# Varying an antibody against the ribonuclease P protein component

The target is the ribonuclease P protein component from Ignavibacteria.

Target sequence: MKQFGLSTVEKLKRRNEIKKVISFGTTIFSADKKIKAIYFVEENQEKTAVKITPAVFKKLGCAVWRNRIKRLIRESYRLNKHELILKSTRKKKDLKIIFSPQNINEKTNKHVKLDEILPGMLDVINKIKEKI

Starting antibody Fv, with heavy and light chains each numbered sequentially: VH: QVQLQQSDAELVKPGASVKISCKASGYNITSNFLHWVKQKPEQGLEWIGYIYAEAGLIKYNEKFKGKATLTADKSSSTAYMQLNSLTSEDSAVYFCKMDGPSYWGQGTTLTVSS VL: DIVMTQSQKFMSTSLGNRVSVTCKASQNVDDLFAWFQQKPGQSPKTLIYSANRRQSGVPDRFTGSGSGTDFTLTINNVQSEDLAEYFCQQVESDPYTFGGGTKLEIK

This is the structural model for those sequences.
């Protein structure tokens, strides 16, 4: 089943693109300390894109748990991406963003819900928007 | 924004061990990749490895496996590099470096002398 | 290991001149590449990341170019404070190797 709300051009998938974000990107945290984002900005006069991926490391929980966190991150982004995409287009900026849970793991947060992820996601999306 | 403070210079004898610290202000050092880099006085830089403690990721340059051990403590926001079985070849300045964007510690000078 | 070669260990120039520091990778590193400046007794400072992007606070007289295997740091209008050693680094694969350095001196 295709991921709802994110097209192929919105997915950050290439190894070297991910390494570029990790190595050279800017790291920010949500005020509630539940979300970390690393973002990389490029000037692009021709065409802009905002690409994102969740990163949930194996240490944090089992595969089912990790996939749920990834889905919640993607849904939170989808609900709040519009203003960021508009600004990136207006400013002629390409964005690559990695979102990770912060201070969240299966042992401490077994049944994570959208309302636990969404405020942190909105906060980091707004912080990125303000910087571009 | 982020500042990295390393422990003071060390003068040690061959065969000893030393533990160099790197403390972050601004956010917890365990929350991203922290690299360690060696510089001999008249030579270039060598990458030792990284630790990303919250992710459970540690990687070593093969050249430094067995020589260096990387750890971190979340409660104190401090990373450590232990160097074992010291010889004069280990005399160098050692830097910690945080990704995102790049922040460097001030360096810790290690002198191994009899 | 990817070998990073800076063929010039020393370079001399005069104030106001343009200089180029080169670095060659033994295999393709795309734009997973950075330039650092290190003044005597100081830690390195990132000048250029992703091959051609200036770090915040770096003067625009510093420019990076190249991709793949051949990289150049160009310093236009050299100033006295540019007296330093310049290192390249690849971050494509571990170990994340550095070049041997180029010391810039001013006549």

All structures and binding effects here are predictions from computer-modelled interfaces, not measurements.

## 1. Light F33Y

So here's the deal with the light F33Y variant: it is predicted to bind about as well as the starting design. Both rings only graze target F24, and the added hydroxyl finds no partner. The starting design remains the template, the best so far and the base for the next variant.

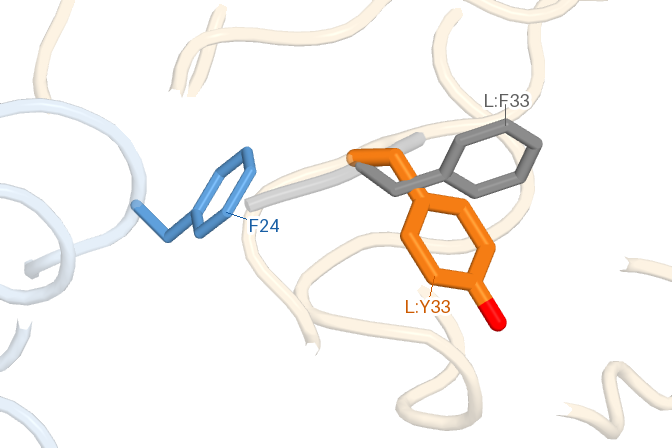
Light F33Y beside target F24, with the old side chain gray, the new one orange and target residues blue. Here and below, any dashes link polar atoms that lie close in one sampled model; the text follows the consensus of the predictions, so the two can differ.

## 2. Heavy A55Q

If we introduce heavy A55Q, we see far looser predicted binding. The small alanine in CDR-H2 rests against target F57, whereas the glutamine variant cannot be placed reliably on the target. A longer, polar side chain may not fit there. A55 stays.

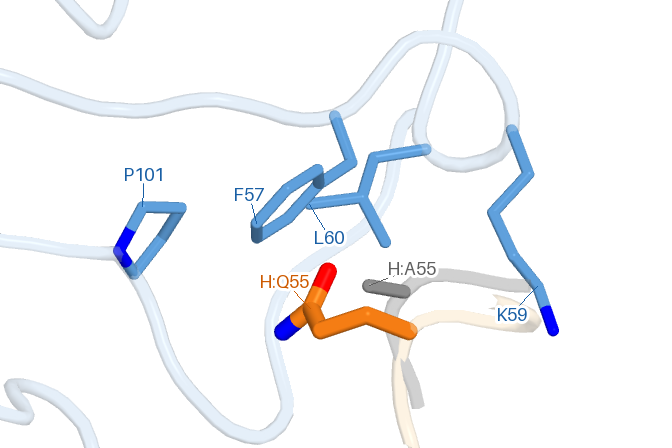
Heavy A55Q with target F57, K59, L60 and P101.

## 3. Heavy G100Y with light L32Y/Y96P

If heavy G100Y and light L32Y/Y96P are tested together, they should come out far behind the template. Originally, heavy G100 makes a backbone hydrogen bond with target T27, light L32 lies against target N16, K19 and K20, and light Y96 hydrogen-bonds to that same K19. The variant has no dependable binding mode, and we cannot single out a cause. All three are dropped.

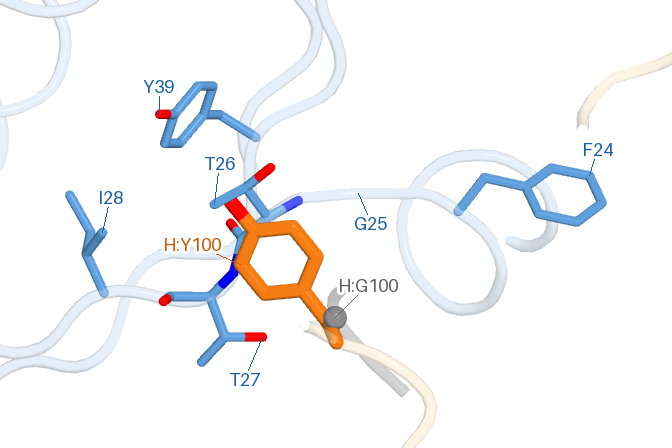
Heavy G100Y, overlaid on the template's pose, near target F24 through I28 and Y39.

## 4. Heavy N32F

Here's the deal with heavy N32F: it is predicted to bind the target better. The asparagine in CDR-H1 hydrogen-bonds to target T27 and K36, while phenylalanine nestles against target T27 and F29. Heavy E54 also gains a salt bridge to target K36, though heavy L57 and light A34 and V91 lose some packing.

Covering this partly aromatic patch of strand seems to be worth more than the hydrogen bonds, perhaps because polar groups must shed water to make them. N32F joins the template.

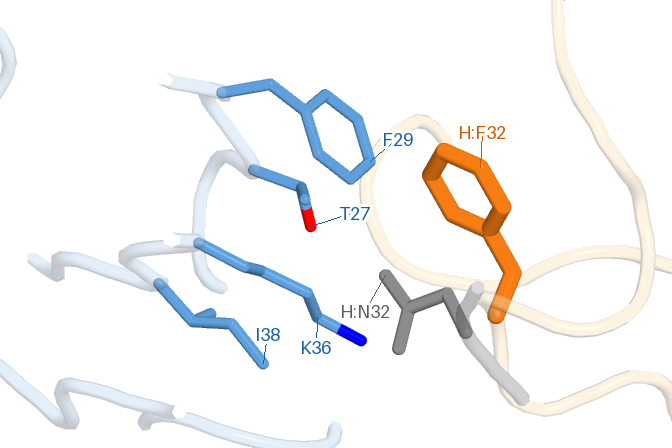
Heavy N32F with target T27, F29, K36 and I38.

## 5. Light E92W

With light E92W, expect steady binding. The CDR-L3 glutamate forms a salt bridge with target R15, and its backbone hydrogen-bonds to target R15 and K19. Tryptophan keeps only the backbone bond to R15 but leans on target N16, while heavy E54 picks up contact with target F57. The trade looks even, and E92 stays.

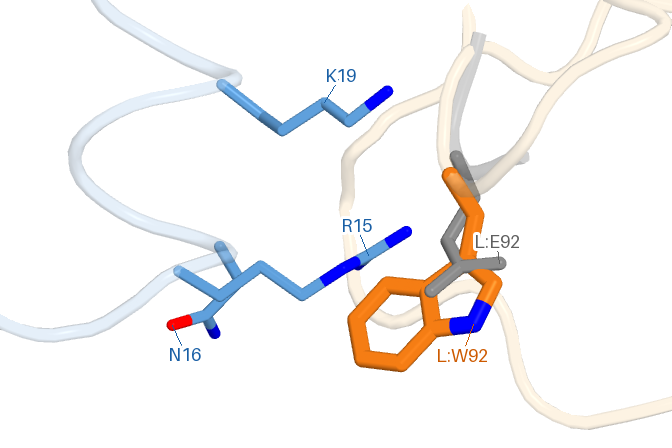
Light E92W with target R15, N16 and K19.

## 6. Light L32Y

Tested alone, light L32Y should fall far behind the template. Leucine in CDR-L1 fits against N16, K19 and K20 on a target helix, but with tyrosine no convincing complex emerges. The rigid ring may be too bulky. This substitution could account for variant 3, though that does not clear its two companions. Leucine is kept.

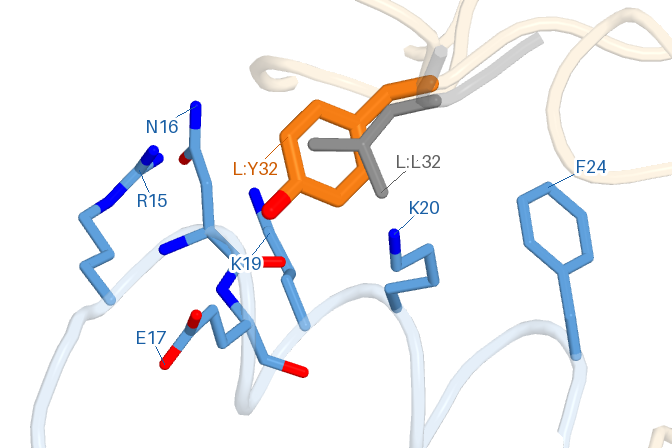
Light L32Y, overlaid on the template's pose, near target R15, N16, E17, K19, K20 and F24.

## 7. Light A34Y

The story with light A34Y is weaker predicted binding. Alanine only brushes target F24 in this template. Tyrosine presses against that ring and hydrogen-bonds to the backbone of target S23, and light L32 now reaches target F24 too. These added contacts do not explain the decline, although crowding is a possibility. A34 stays.

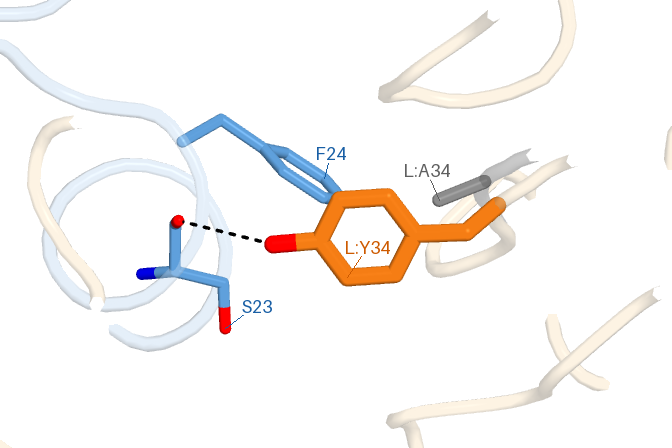
Light A34Y with target S23 and F24.

## 8. Light E92G

If we introduce light E92G, predicted binding holds steady. Glycine gives up both the salt bridge and the backbone bond to target R15, keeping just the backbone bond to target K19. Together with E92W, this suggests that the salt bridge adds little, as is common for ion pairs exposed to water. The template is unchanged.

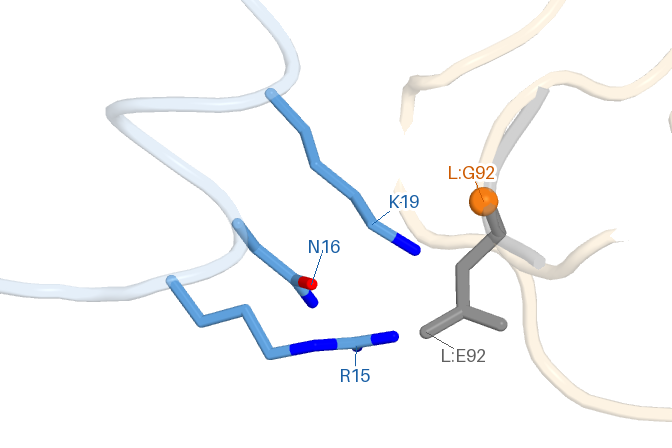
Light E92G with target R15, N16 and K19.

## 9. Light L32Q

If light L32Q is tested, it should trail the template by a wide margin. Leucine's packing against target N16, K19 and K20 gives way to a complex that cannot be modelled with confidence. Glutamine is much slimmer than tyrosine, so bulk alone is an unlikely explanation. The site may need a nonpolar surface against the hydrocarbon stems of the lysines. L32 remains.

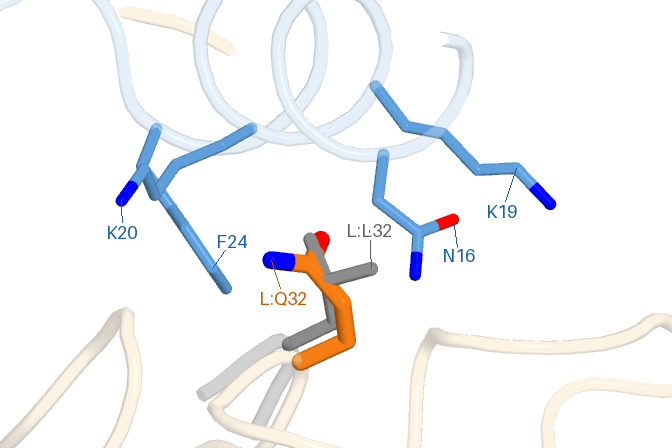
Light L32Q, overlaid on the template's pose, near target N16, K19, K20 and F24.

## 10. Heavy S31D/F33Y/D99T

So here's the deal with heavy S31D/F33Y/D99T: modelled binding improves. Aspartate 31 keeps serine's contact with target F29 and backbone bond to target K36, and adds a hydrogen bond to target Q102. Tyrosine 33 sits on target I22 as phenylalanine did, and position 99 still only skims target I22 and S23. Heavy L57 regains target F57, while heavy E54 loses its links to target K36 and Q102.

The new bond may help, as may removing a charge near the nonpolar I22, but no variant separates these effects. All three enter the template.

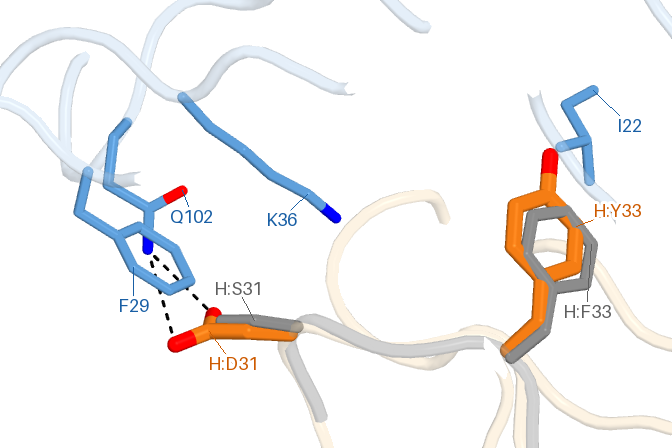
Heavy S31D and F33Y with target I22, F29, K36 and Q102.

## 11. Light F33Y on the updated template

If we introduce light F33Y now, we again see steady predicted binding. Either ring makes only glancing contact with target F24. Light R53 gains a hydrogen bond to the backbone of target V41, with no clear benefit, so F33 stays.

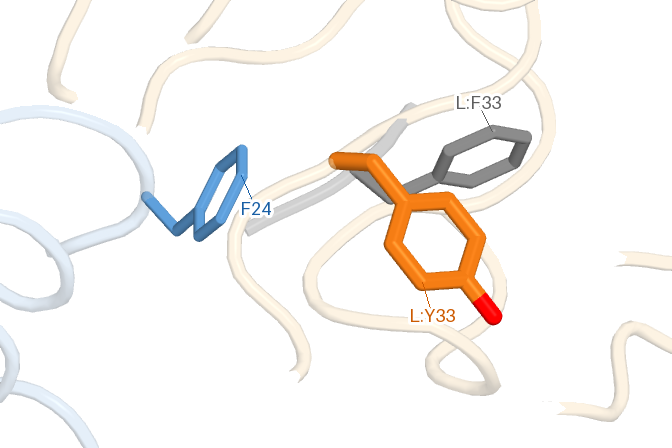
Light F33Y beside target F24.

## 12. Heavy G100P

If heavy G100P is tested, it should come out ahead of the template. Glycine in CDR-H3 holds target T27 through backbone hydrogen bonds alone. Proline has no amide hydrogen to donate, but it keeps one backbone bond to T27 and tucks its ring against target I22, G25 and I38. Light S50 loses contact with target F40.

The compact ring probably fills a nonpolar hollow that glycine leaves empty, and it may also stiffen the loop. G100P is carried forward.

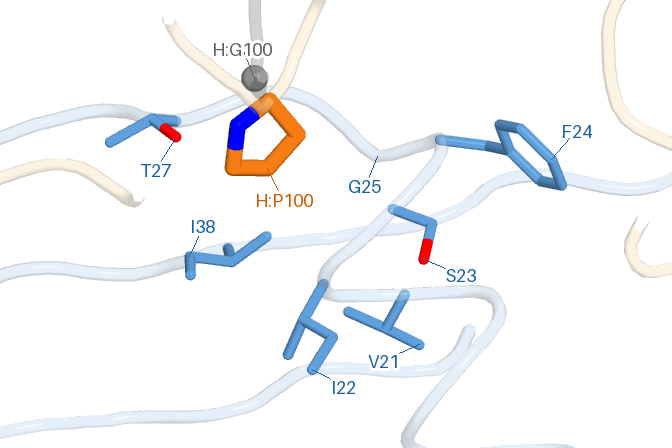
Heavy G100P with target V21 through G25, T27 and I38.

## 13. Light Y96R

As for light Y96R, it is predicted to bind about the same. By now the tyrosine has only a faint contact with target K19, and arginine has an equally faint one with target S23. Neither appears to contribute much, and Y96 stays.

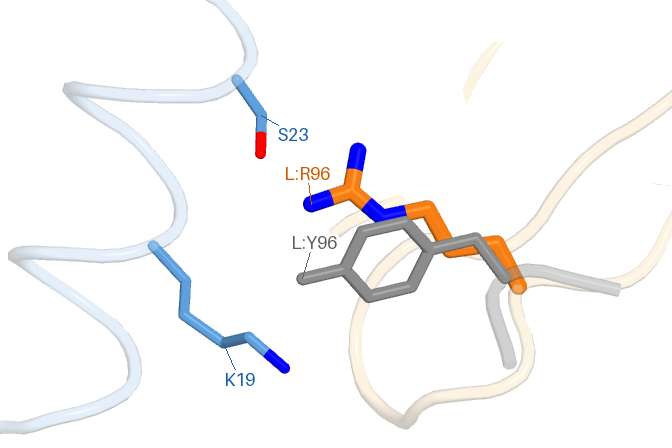
Light Y96R with target K19 and S23.

## 14. Light L32A

Introducing light L32A gives looser predicted binding. Of leucine's three target partners, alanine reaches only K20, losing N16 and K19. Light E92 also loses its bonds to target R15 and K19. A new hydrogen bond from heavy T99 to the target I22 backbone and packing of light V91 on target S23 do not compensate. Being nonpolar is apparently not enough without leucine's reach, so L32 is retained.

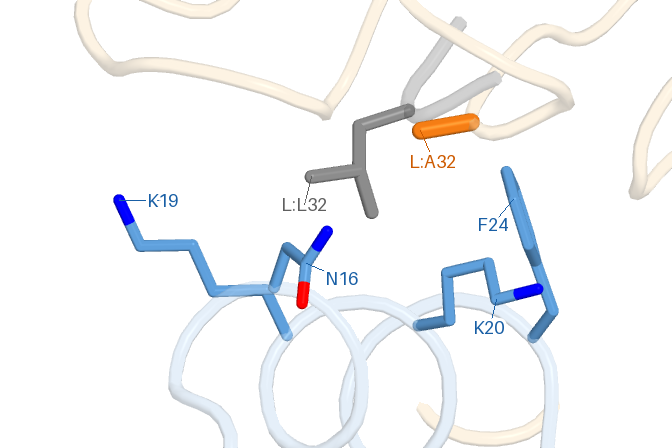
Light L32A with target N16, K19, K20 and F24.

## 15. Heavy L57E/P101A with light D94G

Tested together, heavy L57E/P101A and light D94G should land behind the template. Heavy L57 packs against target F57, while glutamate finds no lasting partner. Heavy 101 and light 94 are marginal contacts before and after. Heavy E54 gains interactions with target K36, F57 and K59, but heavy P100 loses its hold on target I22 and T27.

Lost packing or a shifted CDR-H3 could be responsible, and the combination cannot tell us which. None is kept.

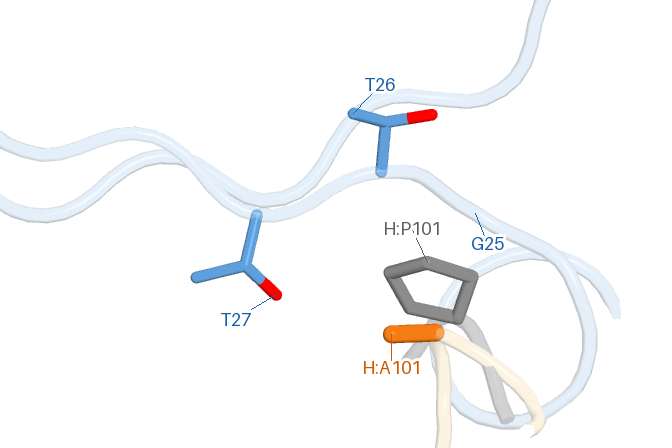
Heavy P101A with target G25, T26 and T27.

## 16. Light D94W

Here's the deal with light D94W: predicted binding is about the same. Aspartate is just within reach of target K19, and tryptophan makes no consistent contact. Light S50 regains target F40, while light E92 loses its backbone bond to target R15. A large ring seems to offer little this far from the target, so D94 stays.

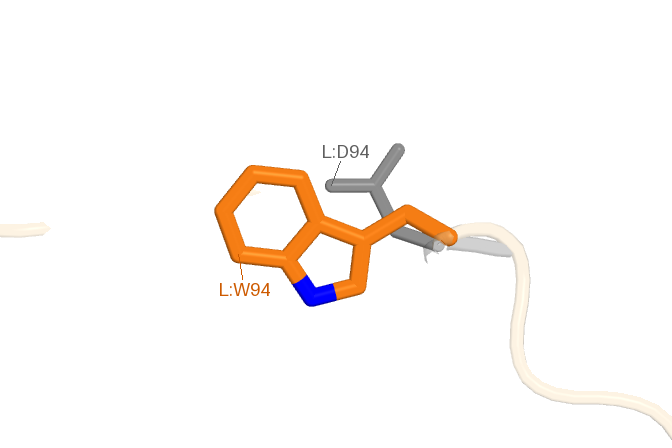
Light D94W, with no target residue close enough to be drawn.

## 17. Heavy A55G/P101R with light L32H

If we introduce heavy A55G/P101R with light L32H, we see far looser predicted binding. Glycine weakens heavy 55's contact with target F57, and arginine loses heavy 101's slight touch on target G25 through T27. Histidine at light 32 meets target N16 and K20 and bonds to the N16 backbone, but misses K19. Heavy P100 also trades target T27 and I38 for F24.

The result fits the sensitivity seen at light 32 and heavy 55, but cannot be pinned on one substitution. The template stands.

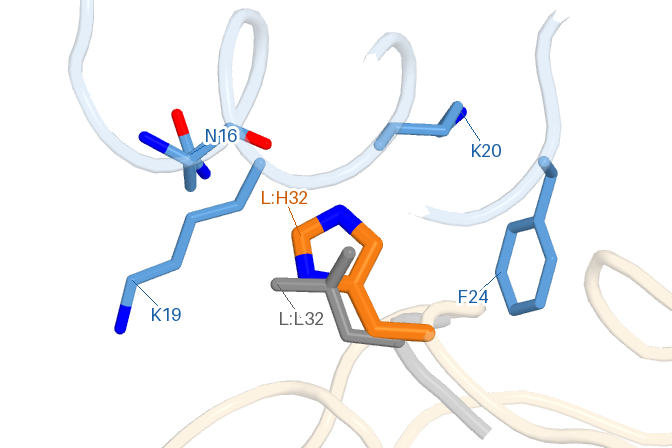
Light L32H with target N16, K19, K20 and F24.

## What this target wants

The best design is variant 12, carrying heavy S31D/N32F/F33Y/D99T/G100P and the original light chain. It has a confidently modelled interface and is predicted to bind far better than the starting design.

Final sequence: VH: QVQLQQSDAELVKPGASVKISCKASGYNITDFYLHWVKQKPEQGLEWIGYIYAEAGLIKYNEKFKGKATLTADKSSSTAYMQLNSLTSEDSAVYFCKMTPPSYWGQGTTLTVSS VL: DIVMTQSQKFMSTSLGNRVSVTCKASQNVDDLFAWFQQKPGQSPKTLIYSANRRQSGVPDRFTGSGSGTDFTLTINNVQSEDLAEYFCQQVESDPYTFGGGTKLEIK

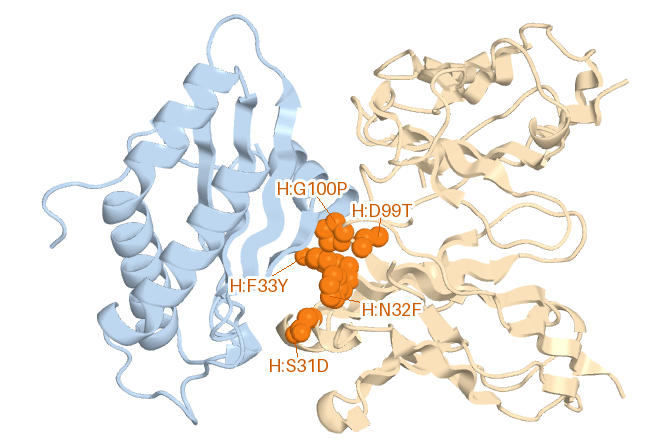
The final complex, with the target pale blue, the antibody pale orange and the substituted side chains as orange spheres.

The predictions favor closely fitted nonpolar side chains: an aromatic ring at heavy 32 against target T27 and F29, proline at heavy 100 against target I22, G25 and I38, and leucine at light 32 against target N16, K19 and K20. They support heavy D31, Y33 and T99 only as a set. In the model, heavy Y52, A55 and L57 cover target F57, while light A34, Y49, S50 and V91 surround target F24.

Light 33, 92, 94 and 96 tolerate the single substitutions tried but gain nothing from them. The predictions argue against replacing light L32, or putting larger residues in place of the alanines at heavy 55 and light 34, where extra contacts or extra reach seem to matter less than fit.